Student: This site on a bacterial cytidine deaminase mixes greasy side chains with acids and lysines. How does a minibinder cover the nonpolar part while satisfying the charges beside it?

Target: MNTTLSFIKLASEIRVKAYAPYSRHRVGACLVTQDDHIFLGVNVENCSFPLGVCAERVAIYKAVSEGYLKFKKLVLVTGNEEISAPCGGCRQVIREFAPDLEIIVANPKNLYKTFFLKDLLPHAFSPESYLKGQDPSS

Starting binder: NEREEYFRELMSVVSKIITALKNGASDDELEELFDELAIVRFLIEKAGISLRKYSGEIERAVKRAIRLLESGNYSEDFKRYARHTLRRILNQ

Predicted structure:
């Protein structure tokens, strides 16, 4: 069995539950923890757009809320035929927990591209950088 | 019946893991099978199905997989991870 296509299927199935009345852009997420637990998420829009939450953040927050802090794979399904990496804000949220995360993004025809977070956000703000810079006397 | 179908899917993945361990599979090959296992376990949990009826067969297969893992040429870190993953099957 092709497990990538199976993870895409899980993300694709949950995607129909997205709350996206404003953009009509529905995203499904399948997050795999380092110890092989699966969490699903969908985007939840708000009429005040900055209050919306992307599918990958929903999945991450569900996992964190259950005590899972280490992730190895994230699979996203979007409605766009053109495949693109997650947005910068979501990259930063992912970086907090999984700097080397494998990210797979699929379109409606089950074509996909694989990204690695370390390549998408090479100079990210990090907990390590924050803690070292907590008292910058310059 | 749905319970029997999930039991067969679970045992199919466990059999693949046992075969891979017998054949000296790499960490990456086993992790691919652990991904398949994660999917099957997720679907069983989502369905709310108990496989307790099959606990004897499951336990025997898991114990066999763990014995093969322990005798295999894997790092202690990988053995620890894989042992944990395999033991979680017993919670189905």
């Amino acid at each position: 069995m092709n497990t990538t296509l199976s993870f895409i299927k899980l993300a694709s199935e949950i995607r129909v539950k997205a709350y996206a009345p404003y953009s009509r852009h529905r995203v499904g997420a399948c997050l795999v923890t380092q110890d092989d637990h699966i969490f699903l998420g969908v985007n939840v829009e708000n009429c005040s757009f900055p209050l919306g939450v992307c599918a990958e953040r929903v999945a991450i927050y569900k996992a964190v809320s259950e005590g899972y802090l280490k992730f190895k794979k994230l699979v996203l399904v979007t409605g766009n035929e053109e495949i693109s990496a997650p947005c910068g804000g979501c990259r930063q949220v992912i970086r907090e927990f999984a700097p080397d995360l494998e990210i797979i993004v699929a379109n409606p025809k089950n074509l996909y591209k694989t990204f690695f977070l370390k390549d998408l956000l090479p100079h990210a703000f990090s907990p390590e950088s924050y803690l070292k810079g907590q008292d910058p006397s310059s | 019946n749905e319970r029997e179908e999930y039991f067969r899917e679970l045992m199919s993945v466990v059999s693949k893991i046992i075969t891979a361990l017998k054949n000296g599979a790499s960490d990456d090959e086993l992790e691919e099978l652990f991904d398949e296992l994660a999917i099957v376990r997720f679907l069983i949990e989502k369905a709310g199905i108990s496989l307790r009826k099959y606990s004897g067969e499951i336990e025997r297969a898991v114990k066999r997989a763990i014995r093969l893992l322990e005798s295999g040429n894997y790092s202690e870190d990988f053995k620890r991870y894989a042992r944990h993953t395999l033991r979680r099957i017993l919670n189905q």

Tutor: Its helix 2 lays Ile39 against the target's Thr3 and Phe7, and Phe42 against Leu10, Ile38 and Leu40. From helix 4, Tyr81, Thr85 and Arg88 hydrogen-bond to the target's Asp35–His37 stretch. All structures and effects on binding here are a model's predictions, not measurements. Each round is compared with the template, the best design so far, and its swaps are kept only if it improves on that.

Student: Does the binder gain or lose affinity with Glu32→Leu, Ala38→Tyr and Leu43→Phe, all in helix 2?

Tutor: It is predicted to lose a great deal, and no reliable pose emerges. Leucine cannot make Glu32's hydrogen bond to target Thr3, and tyrosine may crowd target Asp36, where alanine fitted. Leu43 only grazed target Leu10. The blame cannot be divided.

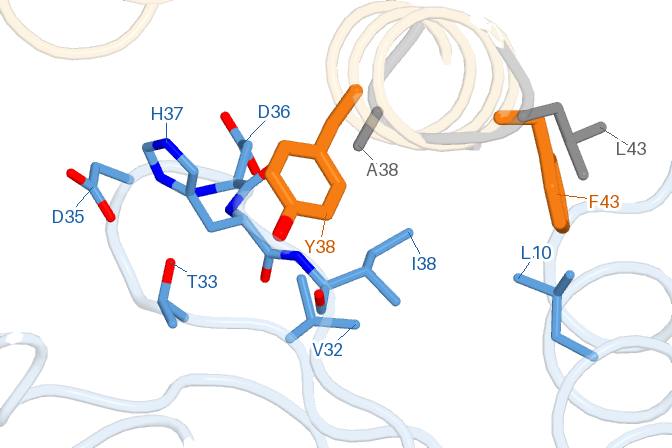
Ala38→Tyr and Leu43→Phe overlaid on the template's pose near target Leu10, Asp36 and Ile38, with old side chains gray, new ones orange and target residues blue. Dashes in these pictures mark polar contacts in a single prediction; the text goes by what most predictions agree on, which may be fewer bonds.

Student: Is it a worse binder after Ile39→Leu?

Tutor: Yes, far worse in the prediction. Leucine keeps the target's Thr3 and Phe7 and adds Ser6, Leu10 and Ile38, so the contacts don't explain the loss. Perhaps isoleucine's branching, closer to the backbone, fits this surface better.

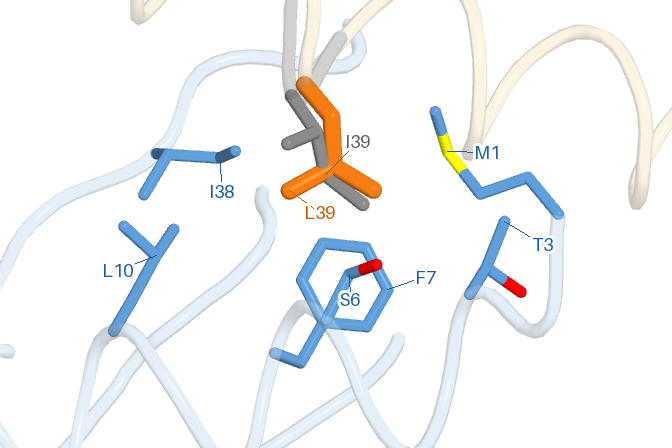
Ile39→Leu with target Thr3, Ser6, Phe7, Leu10 and Ile38.

Student: Does a variant with Phe34→Met, Ala38→Val and Tyr81→Asn bind less well?

Tutor: Yes, it is expected to. Valine adds target Ile38 to alanine's contact with Asp36, but methionine loses Phe34's light touch on Asp36. The shorter Asn81 gives up the hydrogen bond to that acid and merely brushes target Gln34. That bond may matter, though it isn't tested alone.

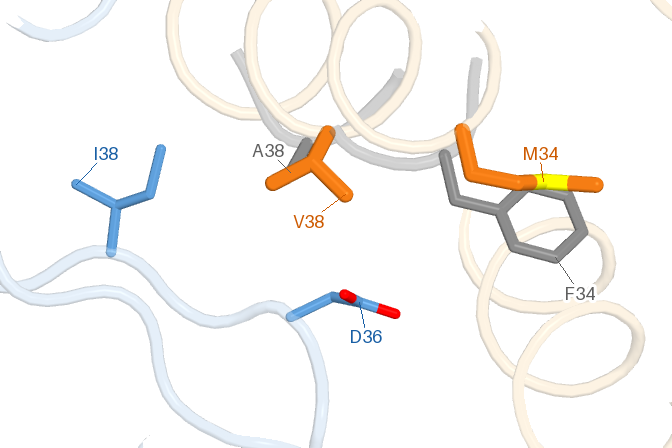
Ala38→Val and Phe34→Met with target Asp36 and Ile38.

Student: How do Phe42→Leu, Leu43→Met and Arg88→Leu alter the interaction?

Tutor: The modelled interaction is greatly diminished, with no dependable pose. The binder loses both the ring covering the target's nonpolar patch and the arginine that hydrogen-bonds to target His37 and the Asp35 backbone. Either could be costly.

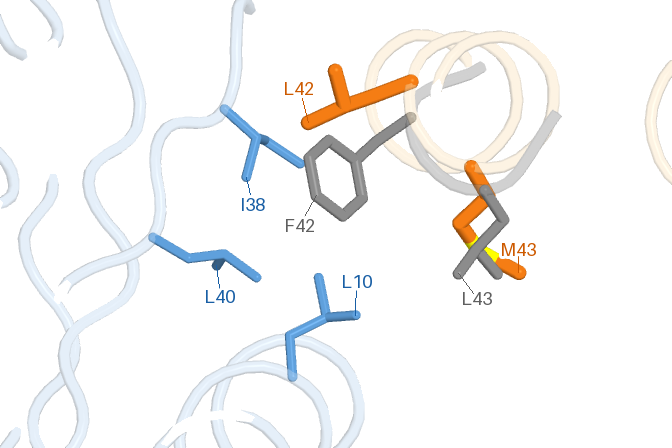
Phe42→Leu and Leu43→Met overlaid on the template's pose, with target Leu10, Ile38 and Leu40.

Student: Is affinity gained or lost with Phe42→Val, Leu43→Val and Arg88→Tyr?

Tutor: Predicted affinity falls sharply, and the binder's placement is again uncertain. Valine has much less surface to offer target Leu10, Ile38 and Leu40. Tyrosine can donate a hydrogen bond, but probably cannot copy arginine's flexible reach.

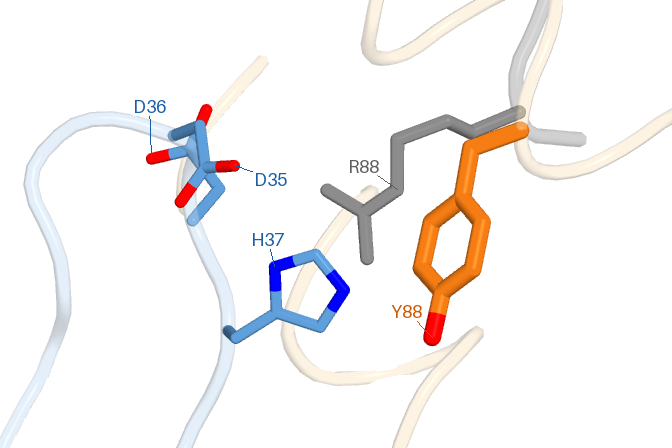
Arg88→Tyr overlaid on the template's pose, with target Asp35, Asp36 and His37.

Student: Is the binder worse after Phe34→Trp, Asp35→Gly and Leu43→Glu?

Tutor: Yes, it is computed to bind worse. The binder's Asp35 packed on target Thr3 and Phe7 and formed salt bridges with Lys72 and Lys73. Glycine keeps only faint contact and may loosen the helix. Trp34 still just skims target Asp36, and Glu43 has no lasting partner. Binder Glu31 picks up Lys72, but Thr85 loses its bond to Asp36.

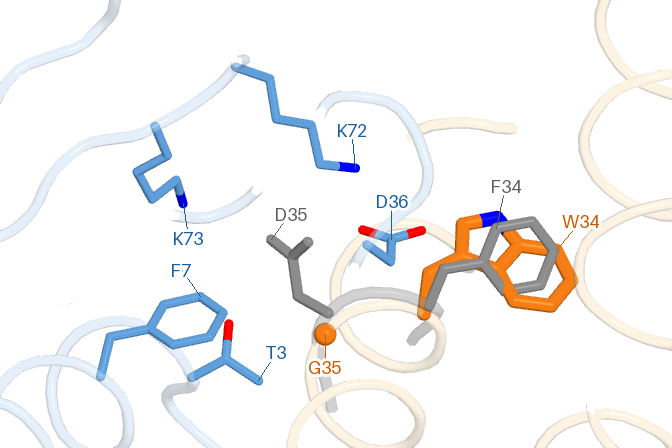
Asp35→Gly and Phe34→Trp with target Thr3, Phe7, Asp36, Lys72 and Lys73.

Student: Do Glu32→Leu, Asp35→Glu and Phe42→Met make it bind less well?

Tutor: Yes, much less well by prediction, with no trustworthy pose. Glutamate preserves the charge facing the target's lysines, but the Thr3 hydrogen bond from binder position 32 goes, and flexible methionine replaces a flat ring. Their separate effects are unknown.

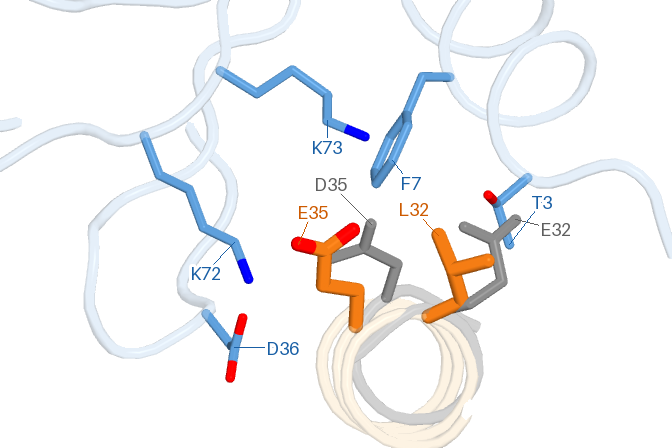
Asp35→Glu and Glu32→Leu overlaid on the template's pose, with target Thr3, Phe7, Lys72 and Lys73.

Student: What does Ile39→Ser alone do to the interaction?

Tutor: It greatly weakens the predicted interaction, leaving no settled pose. Small, polar serine presumably cannot cover target Thr3 and Phe7. Since leucine also fares badly, this position seems to need the right shape as well as nonpolar bulk.

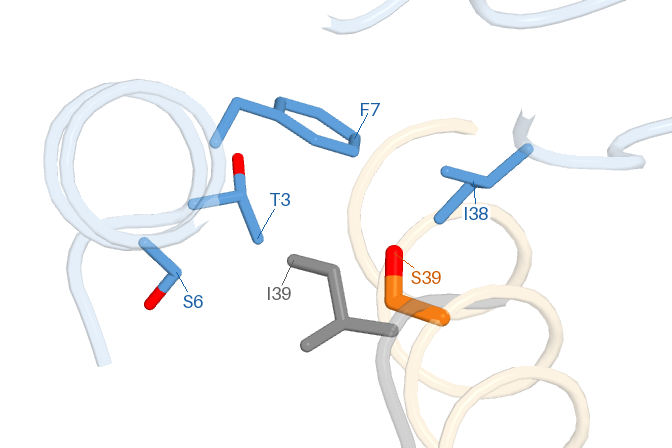
Ile39→Ser overlaid on the template's pose, with target Thr3, Ser6, Phe7 and Ile38.

Student: Does Lys16→Met, in helix 1, gain or lose affinity?

Tutor: It loses predicted affinity. Lysine only grazed target Met1, methionine makes no consistent contact, and binder Ile39 slips off Thr3. Such small changes hardly explain the result, so the effect may be indirect. The starting design remains the template.

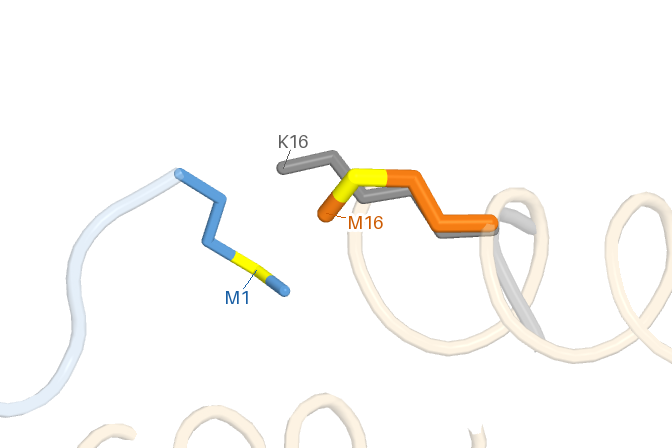
Lys16→Met with target Met1.

Student: Is it a worse binder after Asp35→Tyr, Lys46→Arg and Ser71→Ala?

Tutor: No, it is predicted to bind better, and this becomes the template. Tyr35 gives up the salt bridges but packs on the target's Thr3, Phe7, Val32, Lys72 and Lys73. A ring suits lysine's long hydrocarbon stem, and the swap removes an acid that sat near target Asp36. Arg46, in helix 2, forms a salt bridge with target Glu13, which Lys46 did not, and binder Tyr81 gains a hydrogen bond to Lys72. Position 71, in helix 3, has no stable contact before or after. The swaps share the credit.

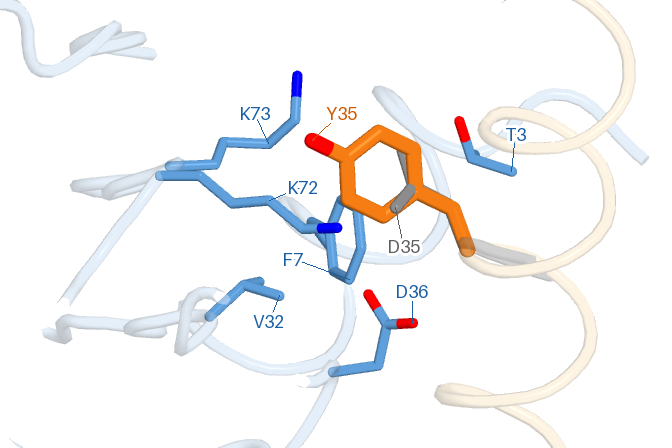
Asp35→Tyr with target Thr3, Phe7, Val32, Asp36, Lys72 and Lys73.

Student: Does the variant with Glu32→Lys, Arg46→Lys and Tyr81→Val bind less well than this template?

Tutor: Yes, less well in the model. Lys46 keeps the bridge to target Glu13 here, so the trouble probably lies elsewhere. Lys32 loses the hydrogen bond to target Thr3. Val81 packs on target Gln34 and Asp35 but cannot bond to Asp36 or Lys72, and binder Arg88 lets go of His37 and the Asp35 backbone.

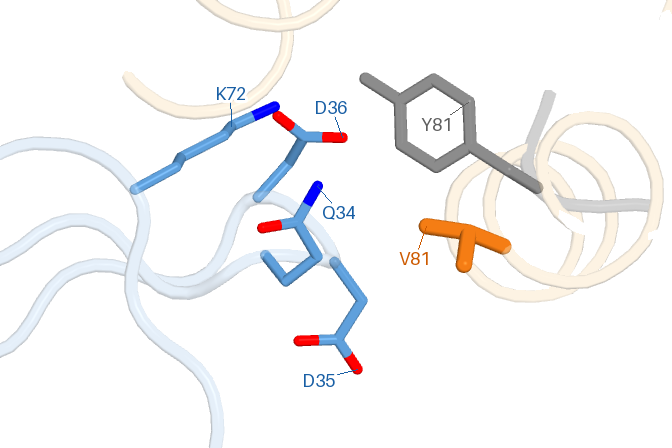
Tyr81→Val with target Gln34, Asp35, Asp36 and Lys72.

Student: How is the interaction altered by Phe34→Tyr, Ile39→Leu and Phe42→Leu?

Tutor: It is expected to be far weaker, and no pose is convincing. Binder position 34 was marginal, but the other swaps reshape the main packing against target Phe7 and Leu10. Ile39→Leu was already damaging alone, so staying hydrophobic seems insufficient.

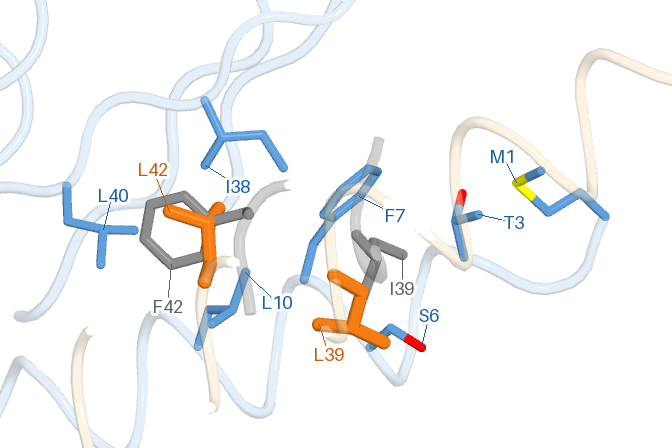
Ile39→Leu and Phe42→Leu with target Thr3, Phe7, Leu10, Ile38 and Leu40.

Student: Do Tyr35→Lys, Glu36→Val and Ile39→Tyr bring a gain or a loss?

Tutor: A large predicted loss, without a reliable pose. Lys35 would put positive charge beside the target's Lys72 and Lys73, and tyrosine may be too bulky for Ile39's place. Valine also shortens the side chain that lay on target Met1 and Thr3.

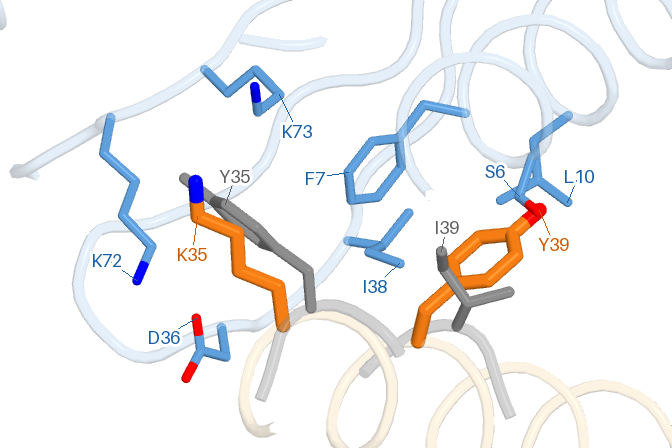
Tyr35→Lys and Ile39→Tyr overlaid on the template's pose, with target Phe7, Leu10, Lys72 and Lys73.

Student: Is the binder worse after Tyr6→Leu, in helix 1?

Tutor: No, its computed binding is better, so Leu6 joins the template. Neither residue makes steady contact with the target, so the interface offers no explanation. Leucine favors helices and might help the binder's own fold, but that is a guess.

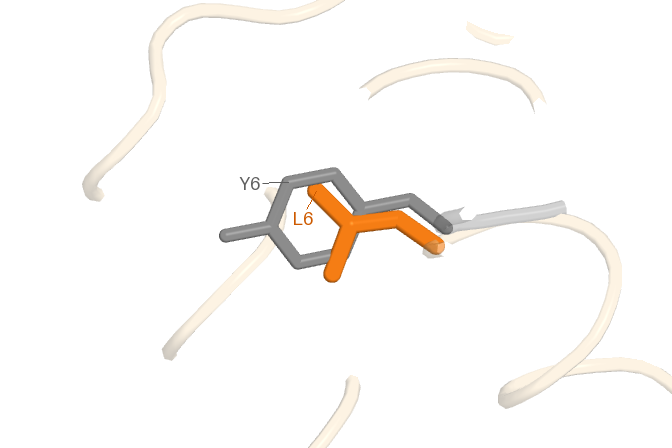
Tyr6→Leu, with no target residue close enough to be drawn.

Student: Does it bind less well with Glu31→Gln, His84→Tyr and Thr85→Asn?

Tutor: No, it is predicted to bind better, and all three enter the template. Gln31, in helix 2, turns a glancing contact with target Lys72 into a hydrogen bond. In helix 4, His84 only brushed target Asp35, whereas Tyr84 packs on it and hydrogen-bonds to His37. Asn85 rests on target Asp36 without threonine's hydrogen bond, and binder Tyr35 loses Val32. The new bonds plausibly outweigh those losses, though no swap is isolated.

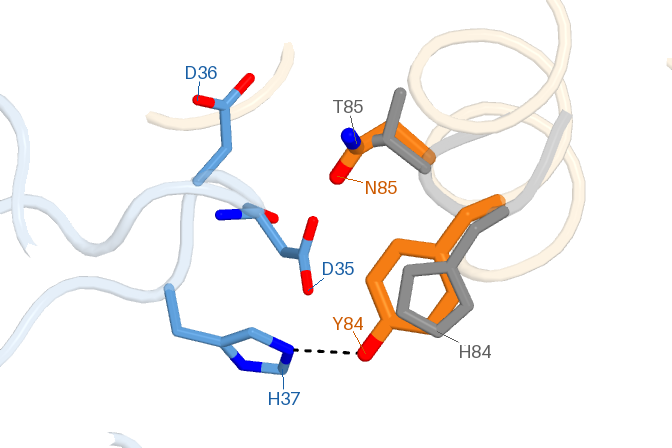
Thr85→Asn and His84→Tyr with target Asp35, Asp36 and His37.

Student: What do Ile39→Val, Asn85→Arg and Arg88→Phe do to the interaction?

Tutor: They diminish it greatly in the prediction. Arg85 does form salt bridges with the target's Asp35 and Asp36. But Phe88 lacks arginine's hydrogen bonds and scarcely reaches His37, Tyr84 loses its contacts, and the shorter Val39 keeps target Ser6 and Phe7 but misses Thr3. The new charge pairs apparently cannot compensate.

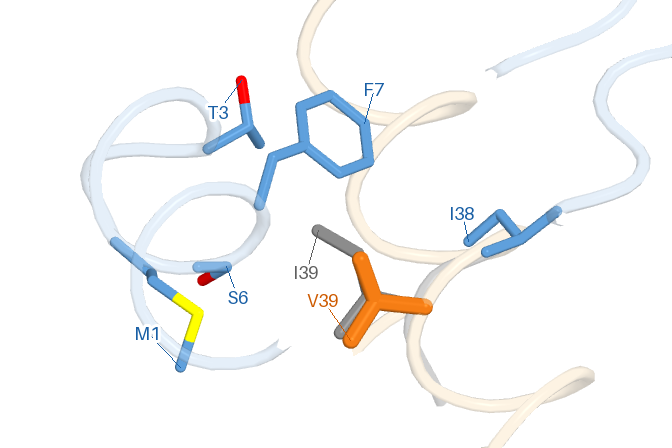
Ile39→Val with target Thr3, Ser6, Phe7 and Ile38.

Student: Is affinity gained or lost with Phe42→Ala?

Tutor: Predicted affinity is lost, so the template stands. Alanine only skims target Leu10 and Ile38 and leaves Leu40, which binder Arg46 now touches, while Asn85 comes off target Asp36. The ring's coverage seems valuable, although this loss is milder than in the rounds that changed Phe42 along with other residues.

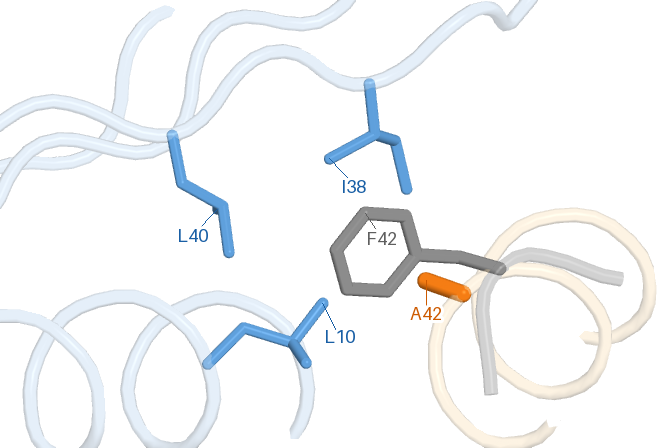
Phe42→Ala with target Leu10, Ile38 and Leu40.

Student: Which design is best overall?

Tutor: The one carrying Tyr6→Leu, Glu31→Gln, Asp35→Tyr, Lys46→Arg, Ser71→Ala, His84→Tyr and Thr85→Asn. It is predicted to bind far better than the start, with a confidently modelled interface.

Final binder: NEREELFRELMSVVSKIITALKNGASDDELQELFYELAIVRFLIERAGISLRKYSGEIERAVKRAIRLLEAGNYSEDFKRYARYNLRRILNQ

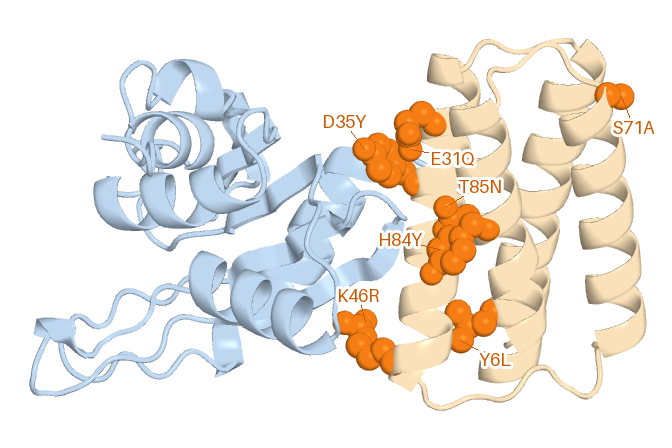
The whole final complex, with the target pale blue, the binder pale orange and side chains that differ from the start as orange spheres.

Student: So what does this target want from a binder?

Tutor: The predictions favor a closely fitted nonpolar center: isoleucine at binder position 39 against target Thr3, Ser6 and Phe7, and phenylalanine at 42 over Leu10, Ile38 and Leu40. These have the clearest support, from single swaps.

Around that center, on evidence from combined swaps, they favor Tyr35 lying along the target's Lys72 and Lys73, Gln31 bonding to Lys72, Glu32 bonding to Thr3, and Arg46 pairing with Glu13. The target's Asp35–His37 stretch appears to want hydrogen-bonding side chains with reach, supplied by the binder's Tyr81, Tyr84 and Arg88.

They disfavor reshaping Ile39, even to leucine, or trimming Phe42. More tentatively, avoid enlarging binder Ala38, putting lysine or glycine at 35, or removing the hydrogen bonds made from 32, 81 and 88.